# Antibody Fv variants against ribonuclease VapC

Target, ribonuclease VapC from Methylobacteriaceae: MTGLLFFDTNLLIYAMDPRDPTRRAASMALIGQARTLRRLVVSPQILNECYRVLVHRLRLADAPSAARYLSAFHGACTAPLDVDTHRSAIELEARHGLSWWDSLAVASALQARCDHFVSEDLNDGQAIEALTVVNPFTWNARARLALI

Starting Fv: VH: DVQLQESGPSLVKPSQTLSLTCSVTGDSITRQSWSWIRKFPGNRLEYMGYVFFDGETGYNPSLKSRISITRDTSKNQYYLDLNSVTTEDTATYYCANLQLEYWGQGTLVTVSA VL: DIVLTQSPATLSVTPGNSVSLSCRASQSISNHLHWYQQKSHESPRLLIKYANQLASGIPSRFSGSGSGTDFTLSINSVETEDFGMYFCQQDLTPNVTFGGGTKLEIK

This is the structural model for those sequences.
Amino acid sequence: MTGLLFFDTNLLIYAMDPRDPTRRAASMALIGQARTLRRLVVSPQILNECYRVLVHRLRLADAPSAARYLSAFHGACTAPLDVDTHRSAIELEARHGLSWWDSLAVASALQARCDHFVSEDLNDGQAIEALTVVNPFTWNARARLALI
Amino acid sequence: DVQLQESGPSLVKPSQTLSLTCSVTGDSITRQSWSWIRKFPGNRLEYMGYVFFDGETGYNPSLKSRISITRDTSKNQYYLDLNSVTTEDTATYYCANLQLEYWGQGTLVTVSA
Amino acid sequence: DIVLTQSPATLSVTPGNSVSLSCRASQSISNHLHWYQQKSHESPRLLIKYANQLASGIPSRFSGSGSGTDFTLSINSVETEDFGMYFCQQDLTPNVTFGGGTKLEIK
Repeated sequence: MTGLLFFDTNLLIYAMDPRDPTRRAASMALIGQARTLRRLVVSPQILNECYRVLVHRLRLADAPSAARYLSAFHGACTAPLDVDTHRSAIELEARHGLSWWDSLAVASALQARCDHFVSEDLNDGQAIEALTVVNPFTWNARARLALI
Repeated sequence: DVQLQESGPSLVKPSQTLSLTCSVTGDSITRQSWSWIRKFPGNRLEYMGYVFFDGETGYNPSLKSRISITRDTSKNQYYLDLNSVTTEDTATYYCANLQLEYWGQGTLVTVSA
Repeated sequence: DIVLTQSPATLSVTPGNSVSLSCRASQSISNHLHWYQQKSHESPRLLIKYANQLASGIPSRFSGSGSGTDFTLSINSVETEDFGMYFCQQDLTPNVTFGGGTKLEIK
């Protein structure tokens, strides 16, 4: 059985960003496949970061449109963001040298027992505890994630 | 566990088509993507190409239009065809998954008049 | 094509000693570099993936390091079963390539 896939904020943003049609199409396909297989996981951090970027920073959506888009991910928002997540993120930052926000996202993914962390920004193939990073825009990412 | 086994002729004459089969057991070939690799005398490895889980293929440019990788999902097999072979195509041929994590045993193919 | 250059071509070592094998890429491949062992009459065996991750079932005396263009496979306290060929391989692009190999042999 293939495991759970934690999606970084940028994947959700690219799916709504017409400025990079290649990344948009790839992100839409990966999100759709992972959601259909019930393997897609996000955390409240990812939803909140995505809302801020879509509505306030890049202005790719107004608030009602962003809320409607993000509501499709509520069922996949099974990764926690609580005090235990916060404590774990502090340890991960010290141990692995990740940025704070990446450490927090990784902590959520680990607590949700994800096998993979789907992110363009972290080092592709990197193992962080039980989590493996996959850059979704590499030619073989779908094969590595077992998305079919 | 997934296992791969190459089969086909051990001797092929120049100008003919080399045709090999990889039989996959332990999983459906539609759940993964697959590769062909060869090792020449003198221990040089060459990646030949792939077939993705959805049937898309990609080939080593040095093999140009001589190579074809196909599959038969009902037999759980995928295939290598290499056209117009020469003695320079003498090699041990391997099938493997796309990420090259697990390989078949290899089959030596000699191209000789 | 991304060319991988392995050195040395042959490395003679007495069991118990440690060795390092080099792989240099003609352009940056980030951490998309993998190491294989191939003994006589066997298929290649994955040792290290993504420059520094030990593959399943591989003894901890094997380790990998490097990124970008310069990569190293290290074998701490070589054992008799370690003799054979070692290859690096990159898959940053669909045009996958292998290094020319290093033969590890008994001194």

Numbering is sequential along each chain. Binder residues are labelled heavy or light, and unlabelled residues belong to the target. Every structure and binding outcome here was computed rather than measured.

## The site

The Fv sat near the target's C-terminus. Trp139, in a loop, lay among heavy Tyr50, heavy Phe52, heavy Leu98, light Pro94 and light Val96. The heavy chain also reached the helical stretch from Arg142 to Arg144 and the tail ending at Ile148, while the light chain covered Asp124, Gly125 and Ala127.

## Around Trp139

The first variant had threonine in place of heavy Tyr50, a CDR-H2 residue that packed against Trp139. Its predicted affinity sank far below that of the starting design, which remained the current lead. The Fv could no longer be placed reliably on the target, perhaps because threonine was too short to stand in for the ring.

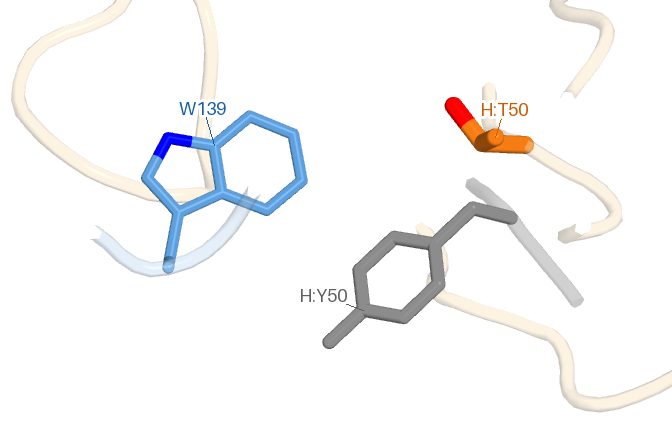
Threonine in place of heavy Tyr50, shown with Trp139, with the old side chain gray, the new one orange and the target blue. The close-ups each come from a single predicted structure, whose polar contacts are dashed; a bond that most other predictions lack is treated as absent in the text.

Next came lysine in place of light Pro94, which touched Trp139 from CDR-L3. Here the mutation raised predicted binding, and the variant became the current lead. Lysine also packed against Trp139, so the contacts alone did not explain the gain. Its methylene chain may have lain along the indole, with the amine adding a cation–π attraction.

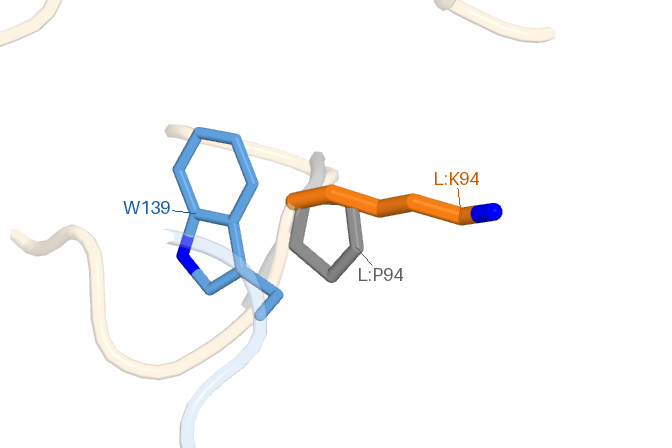
Lysine in place of light Pro94, shown with Trp139.

## The helix and its neighbors

One variant combined glutamate in place of heavy Phe52 with asparagine in place of heavy Phe53. The former ring had touched Trp139 and Arg142, and the latter Arg142, Ala143, Leu147 and Ile148. For this pair, binding was expected to fall sharply, and neither mutation was kept. The glutamate formed a salt bridge with Arg142, but heavy Glu56 lost its own. The asparagine hydrogen-bonded to the Leu147 backbone and touched Ile148, and CDR-H3 gained contacts with Asn140 and Ala143. These additions apparently could not make up for the lost aromatic packing, though neither mutation was tested alone.

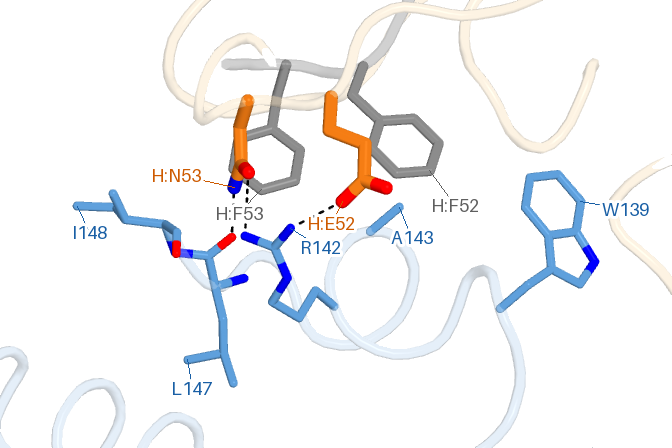
Glutamate in place of heavy Phe52 and asparagine in place of heavy Phe53, shown with Trp139, Arg142, Ala143, Leu147 and Ile148.

Another carried methionine in place of heavy Gln99 and serine in place of light Tyr50. The glutamine had rested against Arg144, while the tyrosine had hydrogen-bonded to that arginine and covered Asp124 and Gly125. This variant's modelled affinity stayed about level with the current lead, which was retained. Methionine still packed against Arg144, whereas serine only grazed Asp124 and Gly125, and heavy Phe53 lost contact with Arg142. Either the tyrosine contributed little or methionine offset its loss.

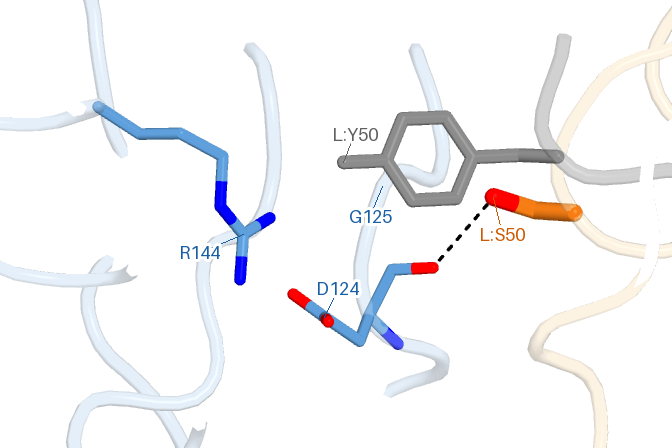
Serine in place of light Tyr50, shown with Asp124, Gly125 and Arg144.

## The light chain at Trp139 and Asp124

Leucine was then tried in place of light Lys94, which lay against Trp139. Here the mutation greatly lowered computed binding, so lysine stayed. No dependable binding arrangement emerged. Since both proline and lysine had been accommodated, leucine's branched shape may have fitted poorly despite its hydrophobicity.

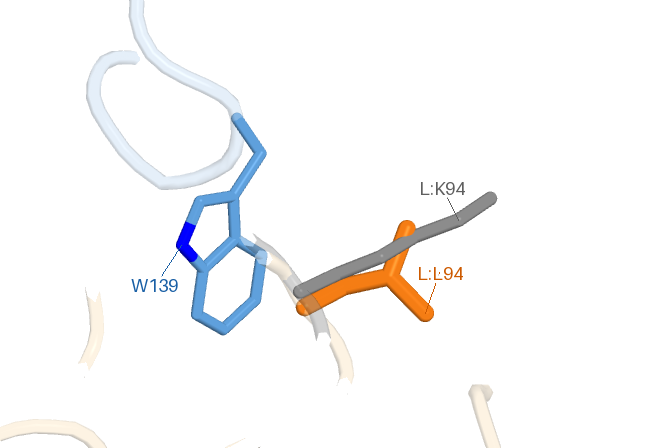
Leucine in place of light Lys94, shown with Trp139.

In CDR-L1, threonine went in place of light His32, which both packed against Asp124 and hydrogen-bonded to it. For this mutation, binding was expected to fall, and histidine was retained. Threonine made no consistent contact with the target, probably because it could not reach the carboxylate as the imidazole had.

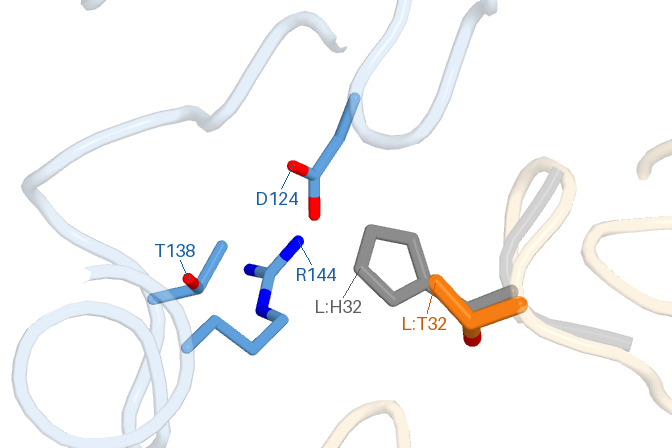
Threonine in place of light His32, shown with Asp124, Thr138 and Arg144.

The next variant had aspartate in place of light Thr93, whose backbone hydrogen-bonded to Trp139. Its predicted affinity stayed roughly level with the current lead, and it was not adopted. Aspartate kept the same bond, which presumably depended little on the side chain.

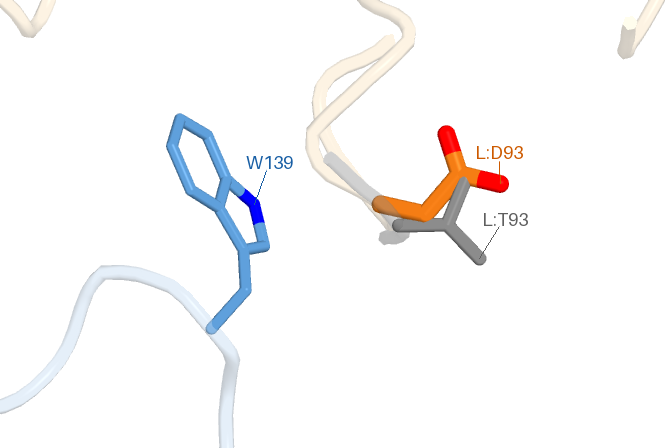
Aspartate in place of light Thr93, shown with Trp139.

Nearby, isoleucine went in place of light Asp91, which also bonded to Trp139 through its backbone. Here the mutation lowered modelled binding and was dropped. Isoleucine preserved the bond and added packing against Trp139, while heavy Phe53 lost contact with Arg142. The local contacts did not explain the decline, although the added bulk might have shifted how the Fv sat.

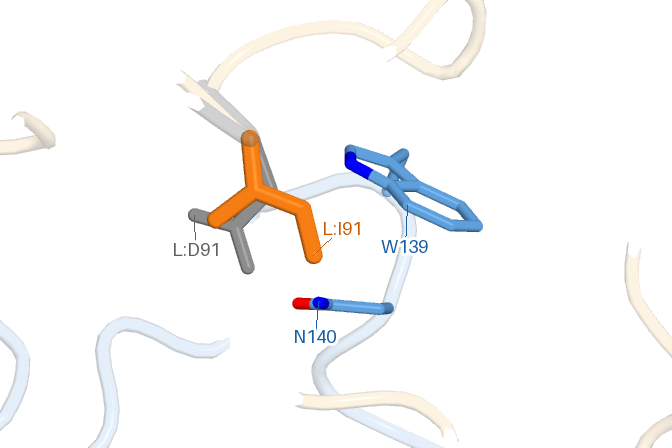
Isoleucine in place of light Asp91, shown with Trp139 and Asn140.

## CDR-H2 at Arg142 and the tail

Histidine in place of heavy Phe53 was paired with aspartate in place of heavy Glu56. The phenylalanine had touched Arg142, Ala143, Leu147 and Ile148, and the glutamate had formed a salt bridge with Arg142. For this pair, binding was expected to hold, and the current lead was unchanged. Histidine packed along Ala146, Leu147 and Ile148 and hydrogen-bonded to the Leu147 backbone, while aspartate maintained the salt bridge. Keeping a ring and a negative charge likely made this an even exchange.

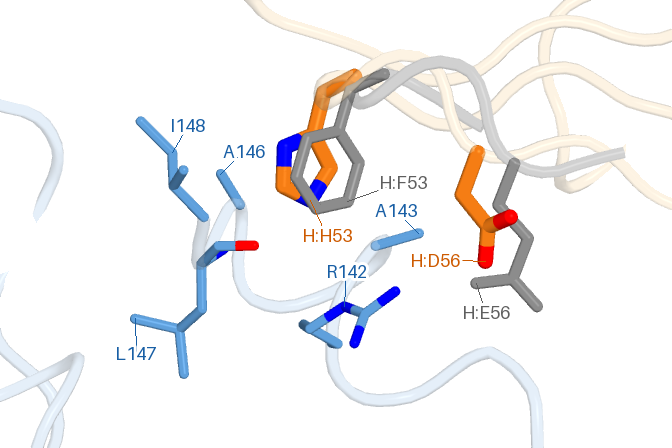
Histidine in place of heavy Phe53 and aspartate in place of heavy Glu56, shown with Arg142, Ala143, Ala146, Leu147 and Ile148.

Tryptophan was tried in place of heavy Asp54, another salt-bridge partner of Arg142. This variant's predicted affinity rose above the current lead, and the mutation was carried forward with light Lys94. The indole packed against Arg142, Ala143 and Ile148, while heavy Phe52 and heavy Phe53 gave up their contacts with Arg142. A broad ring spanning helix and tail was probably worth more than the charge pair, since salt bridges compete with water.

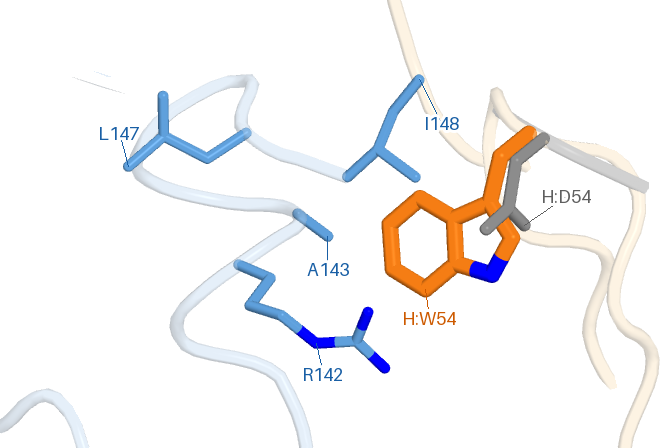
Tryptophan in place of heavy Asp54, shown with Arg142, Ala143, Leu147 and Ile148.

## The heavy chain at Trp139 and Ala143

Phenylalanine went in place of heavy Tyr50, which still rested against Trp139. Here the mutation kept computed binding about steady, and tyrosine stayed. The new ring also packed against Trp139, although light Val96 lost its contact there. Together with the threonine variant, this suggested that the ring mattered much more than the hydroxyl.

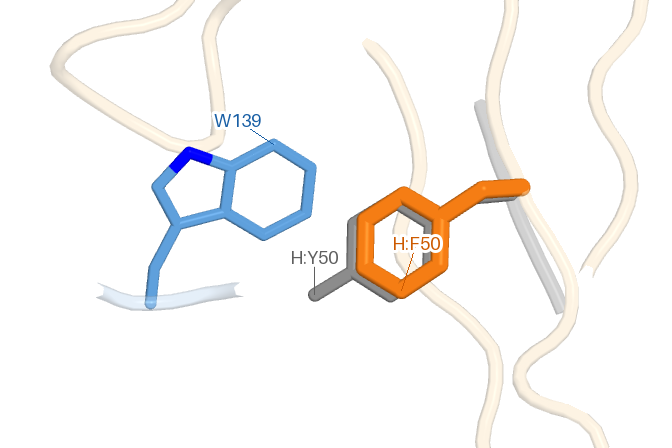
Phenylalanine in place of heavy Tyr50, shown with Trp139.

In CDR-H1, isoleucine was tried in place of heavy Ser33, which only brushed Ala143. For this mutation, binding was expected to fall steeply, and serine was kept. The prediction gave no trustworthy placement of the Fv. The serine may have occupied a space too tight for a larger, branched side chain.

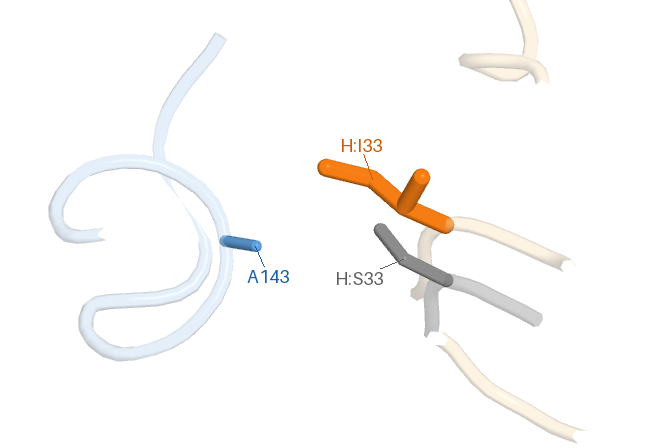
Isoleucine in place of heavy Ser33, shown with Ala143.

## CDR-L1 and the heavy-chain loops

Histidine in place of heavy Phe53 returned, now with lysine in place of light Ser30. The phenylalanine had been touching Ala143, Ala146, Leu147 and Ile148, and the serine had no stable contact. The variant's modelled affinity rose above the current lead, and both mutations were kept. Histidine touched Ala146 and hydrogen-bonded to the Leu147 backbone, lysine found no lasting partner, and heavy Trp54 lost contact with Ala143. Histidine may have suited its new tryptophan neighbor, or lysine may have acted through longer-range charge effects. Neither could be credited alone, especially as the earlier pairing with histidine had been neutral.

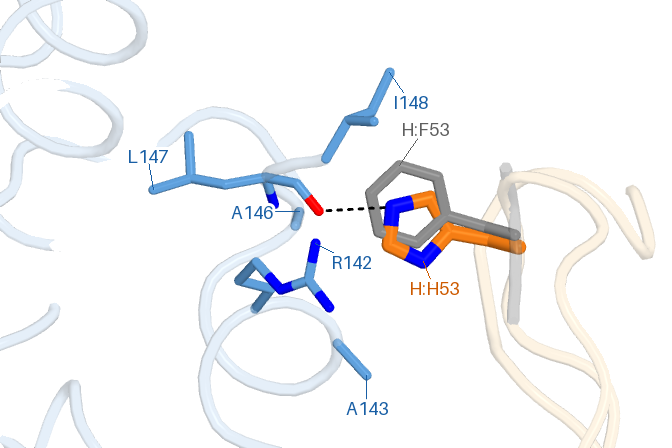
Histidine in place of heavy Phe53, shown with Arg142, Ala143, Ala146, Leu147 and Ile148.

Lysine in place of heavy Leu98 was combined with aspartate in place of light Asn31. The leucine had packed against Trp139, and the asparagine had hydrogen-bonded to the Asp124 backbone. Here the pair lowered predicted binding severely and was discarded. No reliable complex was obtained. Burying a charge beside Trp139 could have been costly, as could replacing a hydrogen-bond donor with an acid near Asp124, but the effects were not separated.

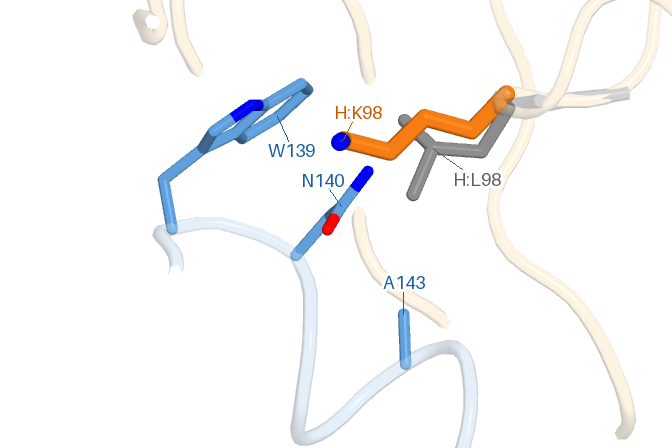
Lysine in place of heavy Leu98, laid onto the earlier design's pose and shown with Trp139, Asn140 and Ala143.

## The whole interface

The best design overall carried heavy His53, heavy Trp54, light Lys30 and light Lys94. It was predicted to bind far better than the starting Fv, with a confidently modelled interface.

Final Fv: VH: DVQLQESGPSLVKPSQTLSLTCSVTGDSITRQSWSWIRKFPGNRLEYMGYVFHWGETGYNPSLKSRISITRDTSKNQYYLDLNSVTTEDTATYYCANLQLEYWGQGTLVTVSA VL: DIVLTQSPATLSVTPGNSVSLSCRASQSIKNHLHWYQQKSHESPRLLIKYANQLASGIPSRFSGSGSGTDFTLSINSVETEDFGMYFCQQDLTKNVTFGGGTKLEIK

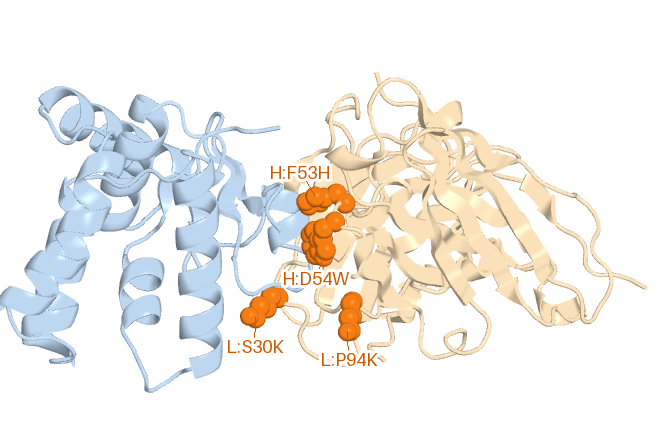
The final complex, with the target pale blue, the binder pale orange and side chains that differ from the start as orange spheres.

The predictions favored enclosing Trp139 with an aromatic ring at heavy 50 and lysine at light 94, supported by backbone hydrogen bonds from light 91 and light 93. Paired mutations also suggested keeping heavy Phe52 and heavy Leu98. Along the helix and tail, the preference was for tryptophan at heavy 54 beside a ring at heavy 53. At Asp124 it was for light His32, probably with light Asn31.

They disfavored shortening heavy 50 or light 32 to threonine, and placing branched hydrophobic residues at heavy 33, light 91 or light 94. Exchanging the heavy chain's hydrophobic contacts with Trp139 for charged side chains also looked best avoided, though that evidence came only from paired mutations.